# A nanobody interface on a Marinobacter thioesterase

The surface of the Marinobacter thioesterase considered here spans a helical stretch, neighbouring strands and the loops that border them. The binder is a nanobody (VHH), with binding loops CDR1, CDR2 and CDR3. All structures and shifts in binding described below are computed from modelled interfaces, and none is measured.

Target sequence: MTSYITTPIQTRMTDFDAYGHINNVSYVNFLEIARVQSFEEVLQVDLSRYTGLTAKTEISYLRPITRETAIAVNMGVNEIGNKSVNLALEVVDANDHSAVFAKAEIVQVTFDLKTGKPCPHTEEMRGQLEALKNGEADFTQAA

Starting nanobody: DVQLVESGGGLVQPGGSLRLSCAASESRFRILSIAWYRQGPGEQRELVAVITSKGKTNYADSVKGRFTISRDNAKNMVYLLMSNLRPEDTAVYYCNRNRNAPWGQGTQVTVSS

Structure prediction before any mutation:
């Protein structure tokens, strides 16, 4: 993944199983946190008006995560449809993004909360998604 | 799986107030964005209010100015304060993080004299 938004993840005691490894449900939670925070804070989507409803999640679990590892989620864009977007996500070591613990693909559909129906991405949202997909200016990377 | 549990419903007179609670399990991710919905007799479920993880809110026109959505991150709670209740507000109220997540049992609000 060459262009992405990075979200640091703060783990909690309840994220670990009895063997000291991150449980599978927690991976899904980390991906959701990264997705929502990326859209609201970096892509500046008004989540009180427009939401992304997950249509598909696919996760490949590559390596276990232990309590001593700081983690982050990287999120990029694979493809942009009219009302949907295919997101590529990786759960990584926060200090070495080449150390990948899991890979995921999320398809989400843009919904207008006021109408309760799917809608095309707003013009601003599409522009931000295209910029992220193409490796153009990204506020978290431009500083 | 994530569980959101609604509570605080009851019988109230017109003009009264009631506070609904939406309790999340002990995972912080379950309160990223929470919405209240309601379904009256013979009606479709409709959006009432939304609060994002950063506290931004939005309301249906029918409740704007009368209802207030809020959250308590320390308790993993989202609340709906309903003021100046009318018979038309009678419904089962549900909280959910999105429309695709499983629905809870809801909490009945009945506004009647």
């Amino acid at each position: 993944m060459t262009s992405y938004i990075t979200t640091p993840i703060q783990t909690r005691m309840t994220d670990f199983d009895a063997y000291g490894h991150i449980n599978n449900v927690s991976y899904v939670n980390f991906l959701e946190i990264a997705r929502v925070q990326s859209f609201e804070e970096v892509l500046q989507v008004d989540l009180s008006r427009y939401t992304g409803l997950t249509a598909k999640t696919e996760i490949s679990y590559l390596r276990p995560i232990t309590r001593e590892t700081a983690i982050a989620v990287n999120m990029g864009v694979n493809e942009i449809g009219n009302k949907s977007v295919n997101l590529a996500l990786e759960v990584v070591d926060a200090n070495d993004h080449s150390a990948v613990f899991a890979k995921a693909e999320i398809v989400q559909v843009t919904f207008d909360l006021k109408t309760g129906k799917p809608c095309p991405h707003t013009e601003e949202m599409r522009g931000q998604l295209e910029a992220l997909k193409n490796g153009e200016a990204d506020f978290t990377q431009a500083a | 799986d994530v569980q959101l549990v609604e509570s605080g419903g009851g019988l109230v007179q017109p003009g009264g107030s009631l506070r609904l609670s939406c309790a999340a399990s002990e995972s912080r991710f379950r309160i990223l964005s929470i919405a209240w919905y309601r379904q009256g007799p013979g009606e479709q479920r409709e959006l009432v209010a939304v609060i994002t993880s950063k506290g931004k809110t939005n309301y249906a026109d029918s409740v704007k100015g009368r209802f207030t959505i809020s959250r308590d991150n320390a308790k993993n709670m989202v609340y709906l304060l309903m003021s100046n209740l009318r018979p038309e507000d009678t419904a089962v109220y549900y909280c959910n993080r999105n429309r695709n997540a499983p629905w809870g049992q809801g909490t009945q609000v009945t506004v009647s004299s």

Residues are numbered sequentially along each chain, without an antibody numbering scheme. Every change is in the nanobody, and each variant is compared with its parent, the best design up to that point.

## Positions across the three loops

R28N+I31Y+R99I, spanning CDR1 and CDR3, ranks better than the starting design. The model cannot place the starting nanobody reliably, but here Asn28 rests on target Ile33, Tyr31 lies against target Ile33 and Gln37, and Ile99 meets target Leu53 and Phe111. Uncharged side chains plausibly suit these largely nonpolar partners better than arginines, although no single change can be credited. This variant becomes the parent.

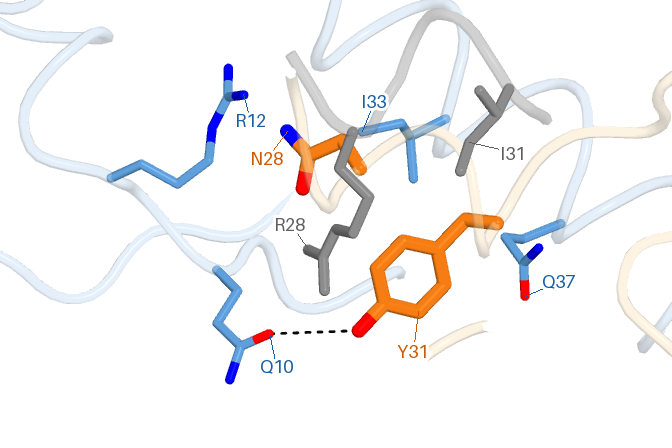
R28N and I31Y near target Gln10, Arg12, Ile33 and Gln37, with old side chains in gray, new ones in orange and target residues in blue. Only one of the repeated predictions is pictured each time, with dashes for its possible hydrogen bonds; the text goes by what most predictions agree on, which may be fewer bonds.

V50A, in CDR2, is predicted to destabilize the complex. Valine reaches both Ser48 and Leu113 of the target, whereas alanine touches only Ser48. The shorter side chain probably leaves hydrophobic surface uncovered, and Val50 stays.

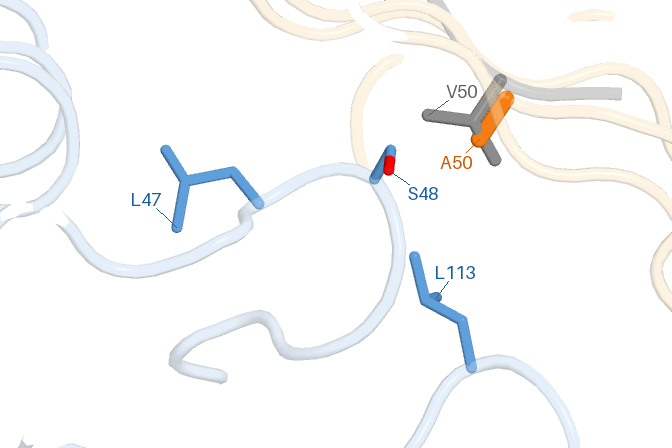
V50A beside target Leu47, Ser48 and Leu113.

S27D+T52Y+K56N, in CDR1 and CDR2, comes out far behind in the prediction. In the parent, Ser27 grazes target Arg12, Thr52 hydrogen-bonds to target Glu40 while nestling against target Leu47 and Ser48, and Lys56 forms a salt bridge with target Asp46. The variant has no dependable binding orientation, and this comparison cannot divide the loss among its changes.

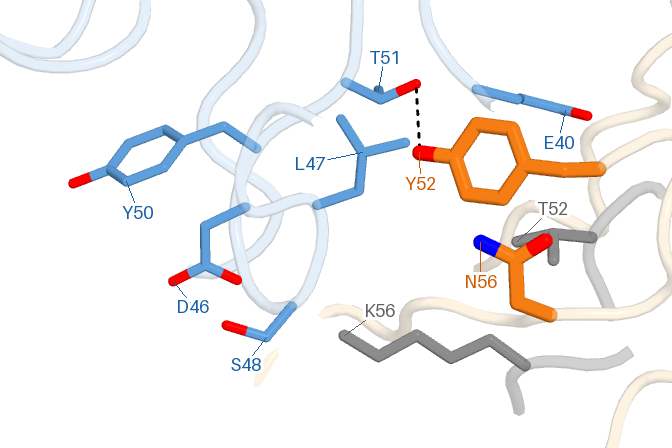
T52Y and K56N with target Glu40, Asp46, Leu47 and Ser48.

With Y31T in CDR1, predicted binding is weaker. Threonine keeps the contact with target Ile33 but no longer reaches Gln37, suggesting that the aromatic ring helps by spanning this helical face. The effects spread: Asn28 leaves target Ile33, Ile99 leaves target Leu53, and Arg97 loses its salt bridge with target Glu32. A new backbone hydrogen bond between Ser27 and target Arg12 does not compensate.

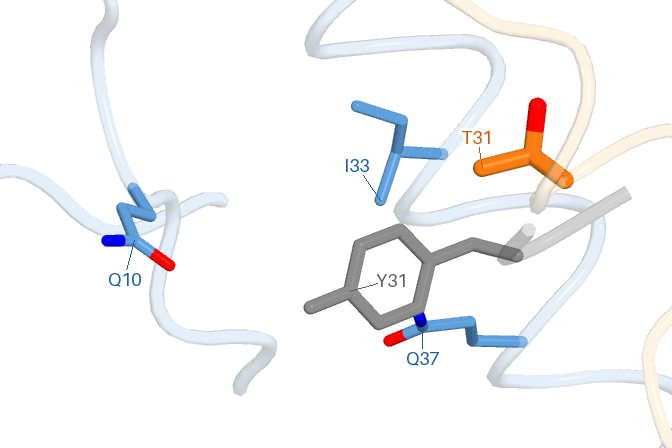
Y31T facing target Gln10, Ile33 and Gln37.

S27N, also in CDR1, ranks about level with the parent. Both small polar side chains only brush target Arg12, so the exchange adds little and is not kept.

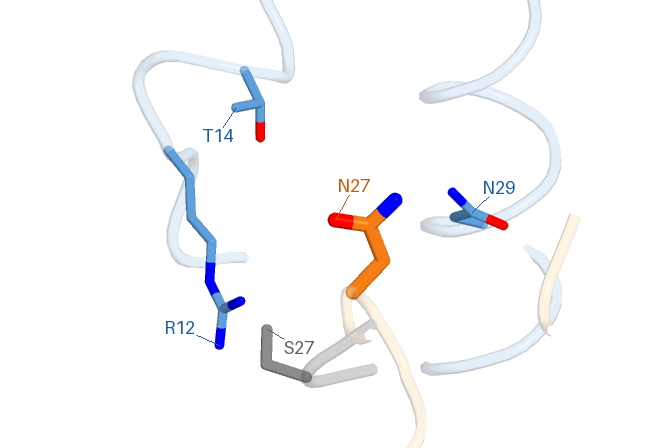
S27N near target Arg12, Thr14 and Asn29, with the old binder overlaid on the new pose.

## CDR2 and the surface around target Glu40 and Ser48

T52Y on its own ranks far worse. Threonine's hydroxyl bonds to target Glu40 while its compact side chain fits against target Leu47 and Ser48; with tyrosine, the model finds no convincing pose. The ring is probably too large for the space. This change alone could account for the earlier result with S27D+T52Y+K56N, leaving the effects of the other two unknown.

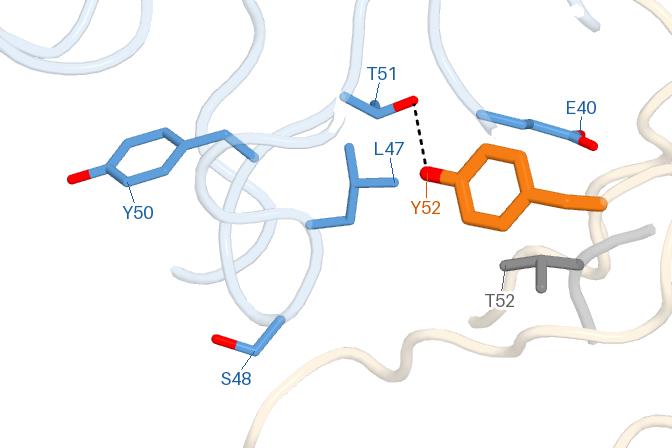
T52Y among target Glu40, Leu47, Ser48, Tyr50 and Thr51.

Predicted binding weakens with N58D. Asn58 sits against target Ser48, and with aspartate the nanobody's placement becomes uncertain. The two side chains are similar in size, so the added negative charge or the loss of the amide's hydrogen-bond donor is the likelier cause.

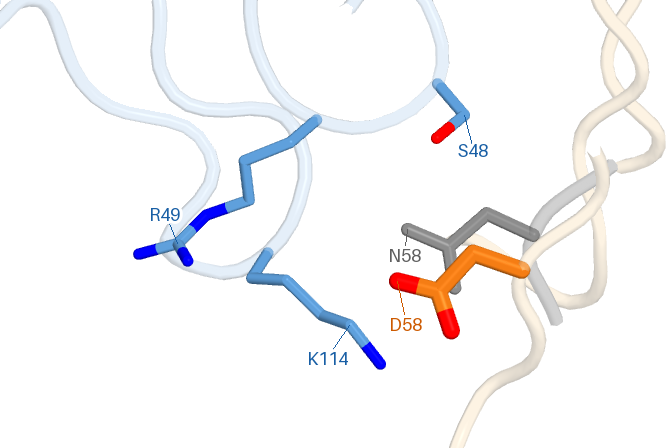
N58D next to target Ser48, Arg49 and Lys114.

S53T+K56Y+N100K, in CDR2 and CDR3, is predicted to destabilize the complex greatly. In the parent, Ser53 hydrogen-bonds to target Glu40, Lys56 pairs with target Asp46, and Asn100 skims target Leu53 and Thr54. No reliable pose remains. Tyrosine cannot replace the salt bridge, but either of the other changes may also contribute.

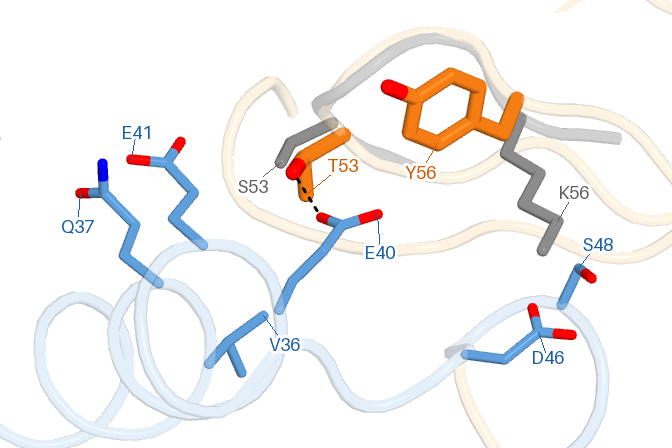
S53T and K56Y near target Glu40, Glu41, Asp46 and Ser48.

T52P comes out far behind in the prediction, with no trustworthy pose. Proline is compact, but it lacks the hydroxyl that Thr52 offers target Glu40, and it constrains the backbone. Together with T52Y, this suggests that the position needs hydrogen bonding and a close fit against target Leu47 and Ser48. The parent is still R28N+I31Y+R99I.

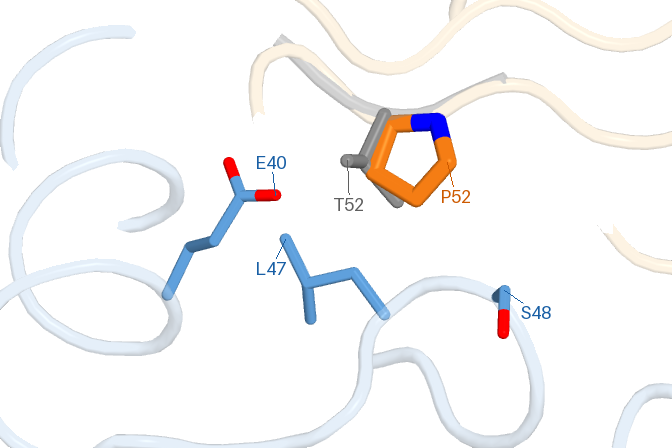
T52P beside target Glu40, Leu47 and Ser48.

## CDR1 along the helix and the neighbouring CDR2 edge

S33P, in CDR1, ranks far better. Serine makes only glancing contact with target Leu47, whereas proline sits against both Val36 and Leu47 of the target. Its nonpolar ring probably suits this hydrophobic patch and may also steady the loop. The gain comes even though Arg30 now lies near the similarly charged target Arg12. Pro33 is carried forward.

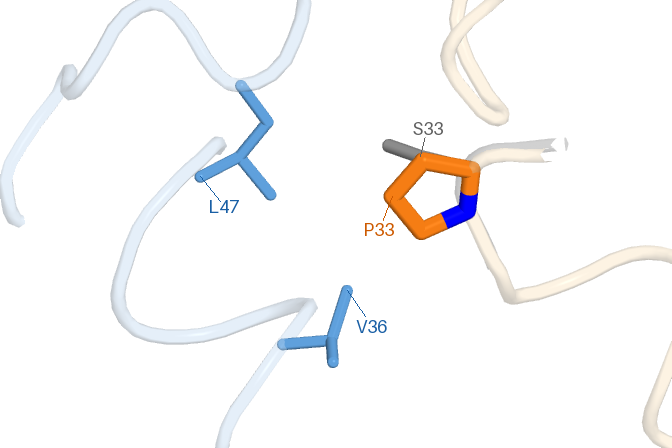
S33P against target Val36 and Leu47.

S27Y leaves the ranking essentially unchanged. In the new parent, Ser27 touches and hydrogen-bonds to target Arg12. Tyrosine gives this up to lie on target Asn29, and Val50 loses contact with target Leu113. The gains and losses appear to balance, and serine is retained.

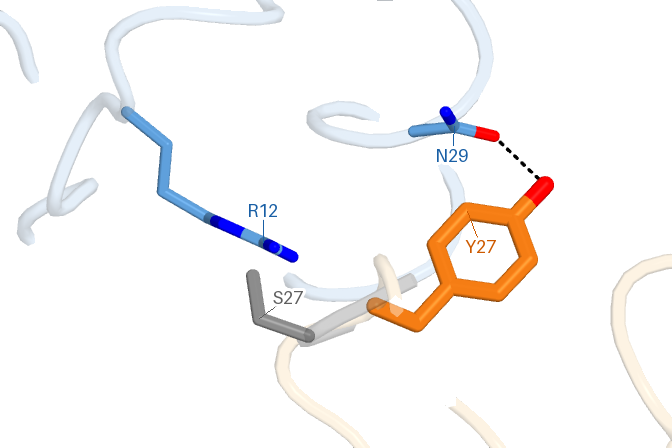
S27Y with target Arg12 and Asn29.

For N28S+Y31S+P33F, all in CDR1, predicted binding is much weaker. The nanobody adopts a different pose. Ser28 makes a backbone hydrogen bond to target Asn29 in place of asparagine's contact with target Ile33, and Ser31 makes no lasting contact where tyrosine covered target Ile33 and Gln37. Phe33 keeps target Val36 but exchanges target Leu47 for Leu53. Losing the ring at position 31 echoes Y31T, though its share of the effect is not isolated.

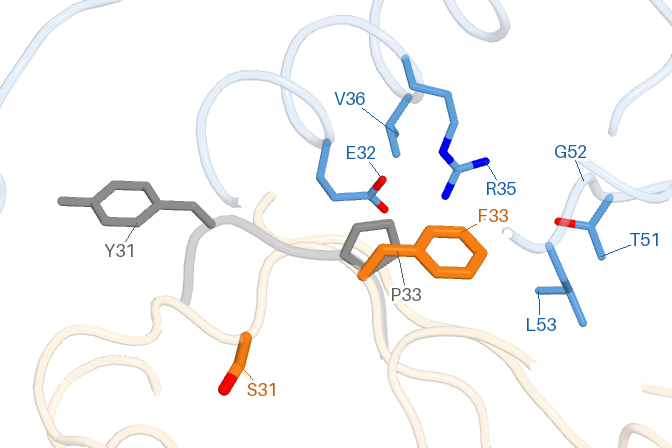
P33F and Y31S near target Glu32, Val36 and Leu53, with the old binder overlaid on the new pose.

K54N+K56D, in CDR2, ranks far worse. Lys54 leans on target Glu40, while asparagine only grazes Glu40 and Glu41. Asp56 replaces the salt bridge to target Asp46 with a negative charge close to both Asp46 and Glu40. Val50 and Thr52 also lose packing contacts, although Asn98 gains a hydrogen bond to target Glu32. Repulsion from this acidic patch is a likely explanation, but the two changes are not tested separately.

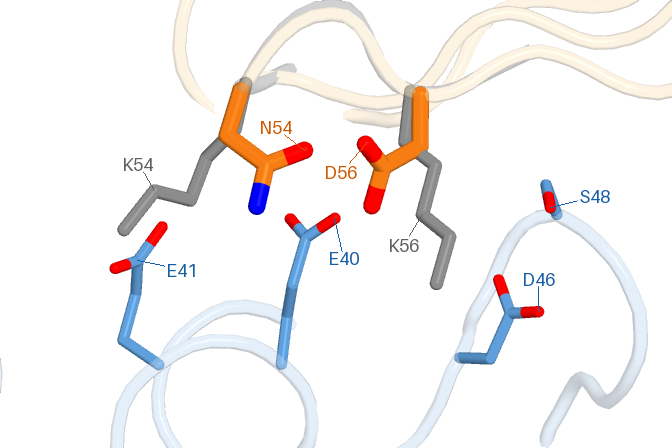
K56D and K54N opposite target Glu40, Glu41, Asp46 and Ser48.

S27R, in CDR1, is predicted to stabilize the complex. Where serine engages only target Arg12, arginine forms a salt bridge with target Asp15, hydrogen-bonds to the backbone of target Gln10 and lies along target Arg12 and Asn29. Its own backbone bonds to Arg12, and Asn28 gains a hydrogen bond to the backbone of target Asn29. These gains apparently outweigh the like charges now adjacent: Arg27 with target Arg12, and Glu26 with target Glu32. Length combined with positive charge may explain why arginine helps where asparagine and tyrosine do not. Arg27 joins the parent.

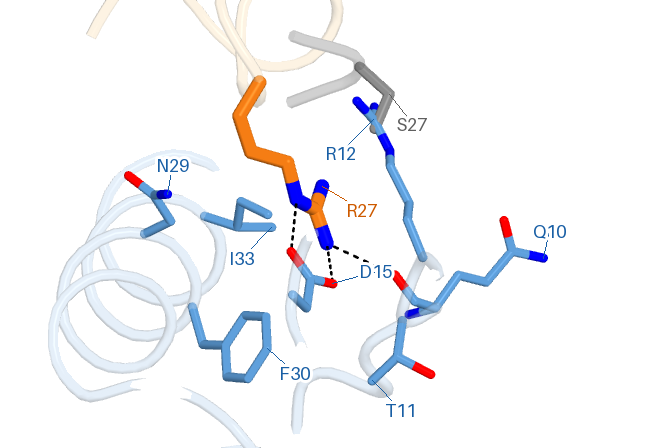
S27R among target Gln10, Arg12, Asp15 and Asn29.

L32N, in CDR1, comes out even in the prediction. Leucine rests on target Glu32 and Val36, and asparagine trades that packing for a hydrogen bond to Glu32. This border between polar and nonpolar surface seems to accept either, and Leu32 stays.

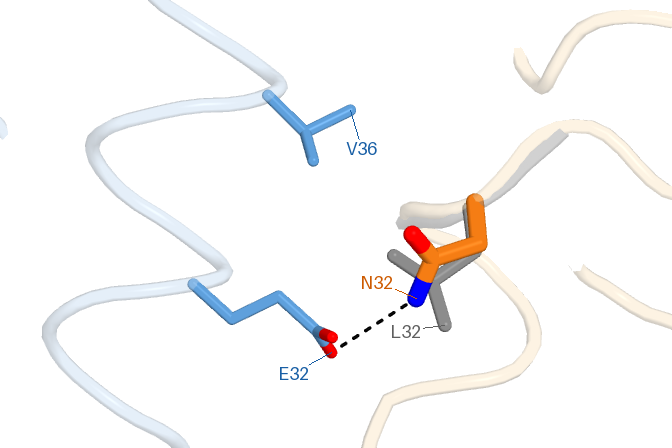
L32N beside target Glu32 and Val36.

## CDR3 on the strands and the flanking loop contacts

R97F+I99L, in CDR3, comes out ahead in the prediction. Phe97 gives up arginine's salt bridge with target Glu32 and makes no consistent target contact. Leu99 keeps isoleucine's contact with target Leu53 but shifts from target Phe111 to Leu113. Asn98 leaves target Leu53 and gains hydrogen bonds to target Thr51 and the backbone of target Leu47, while the nanobody's own framework Leu47 meets target Lys114. The benefit may come from this resettling of the loop, and cannot be assigned to either change. Both are carried forward.

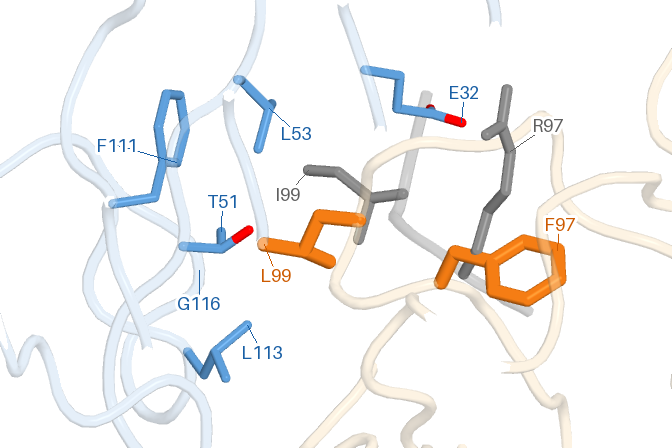
I99L and R97F near target Glu32, Thr51, Leu53, Phe111 and Leu113.

N58W, in CDR2, is predicted to destabilize the complex substantially. In this parent, Asn58 touches target Ser48 and hydrogen-bonds to its backbone; tryptophan lies on target Arg49 instead. Asn98 and Asn100 lose hydrogen bonds to target Thr51, and framework Leu47 parts from target Lys114, despite added packing by Thr52 and Leu99. Taken with N58D, this suggests a need for a small, neutral hydrogen-bond donor.

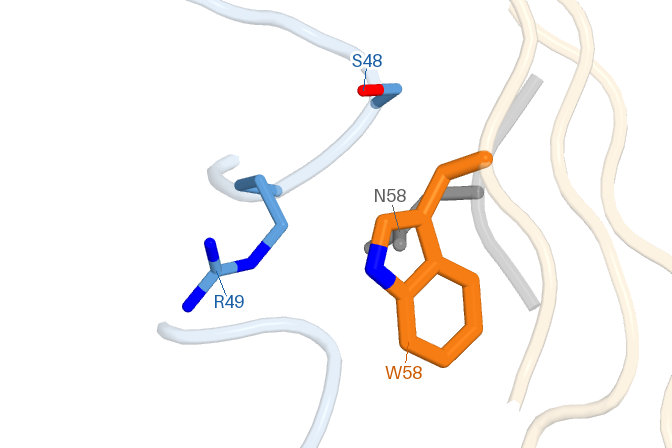
N58W with target Ser48 and Arg49.

Predicted binding is far weaker with N28D+Y31W+T57I, in CDR1 and CDR2. Asn28 hydrogen-bonds to target Glu32 and the backbone of target Asn29 and touches target Ile33, whereas Asp28 contacts only target Arg12. Arg27 loses its hydrogen bonds to target Gln10 and Arg12, though it gains one to Asn29. Trp31 covers target Ile33 and Gln37 as tyrosine does, and Ile57, like threonine, hardly reaches target Ser48. The contacts therefore point toward Asp28, perhaps repelled by target Glu32, without isolating it.

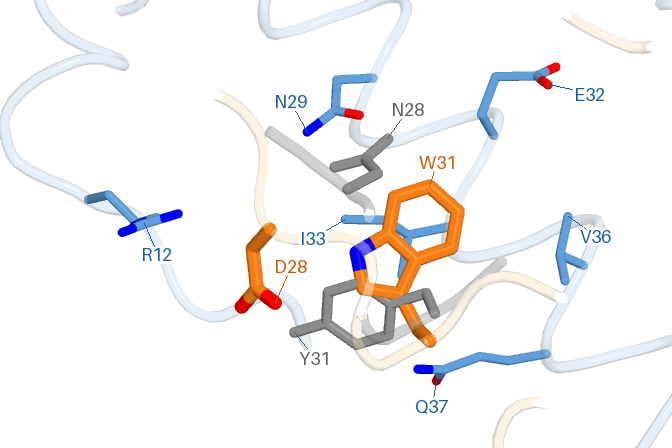
Y31W and N28D near target Arg12, Asn29, Glu32, Ile33 and Gln37.

## The interface as a whole

The best design carries S27R+R28N+I31Y+S33P+R97F+R99L. It ranks far better than the starting nanobody, and its interface is predicted with confidence.

Final nanobody: DVQLVESGGGLVQPGGSLRLSCAASERNFRYLPIAWYRQGPGEQRELVAVITSKGKTNYADSVKGRFTISRDNAKNMVYLLMSNLRPEDTAVYYCNFNLNAPWGQGTQVTVSS

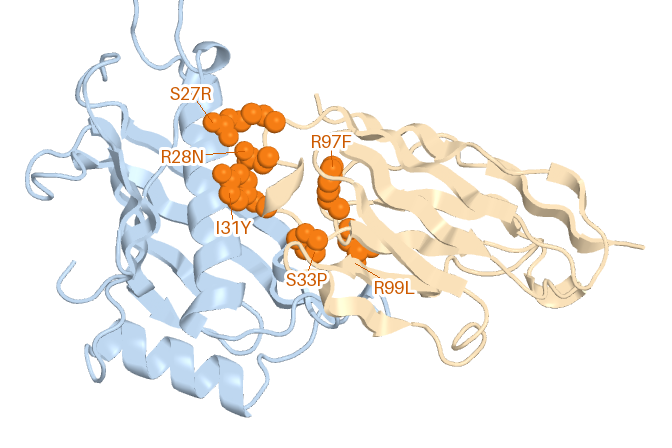
The whole final complex, with the target in pale blue, the binder in pale orange and side chains that differ from the start as orange spheres.

In CDR1, the predictions favor a long, positive side chain at position 27 that reaches target Asp15, an aromatic ring at 31 across target Ile33 and Gln37, and proline at 33 against target Leu47. Asn28 supplies hydrogen bonds, though it is tested only in combinations, and position 32 accepts leucine or asparagine.

In CDR2, they favor the starting residues: Val50 against target Leu113, the small hydroxyl side chains of Thr52 and Ser53 at target Glu40, Lys54 and Lys56 along the acidic patch, and Asn58 at target Ser48. The evidence is most direct for positions 50, 52 and 58. In CDR3, the favored arrangement places a hydrophobic residue at 99 on target Leu53 and Leu113, flanked by hydrogen-bonding asparagines, and does without the salt bridge from position 97.

The predictions argue against shrinking positions 31 or 50, placing tyrosine or proline at 52, and using aspartate or tryptophan at 58. Less directly, they disfavor acidic side chains at 28 and 56, which face the target's own carboxylates.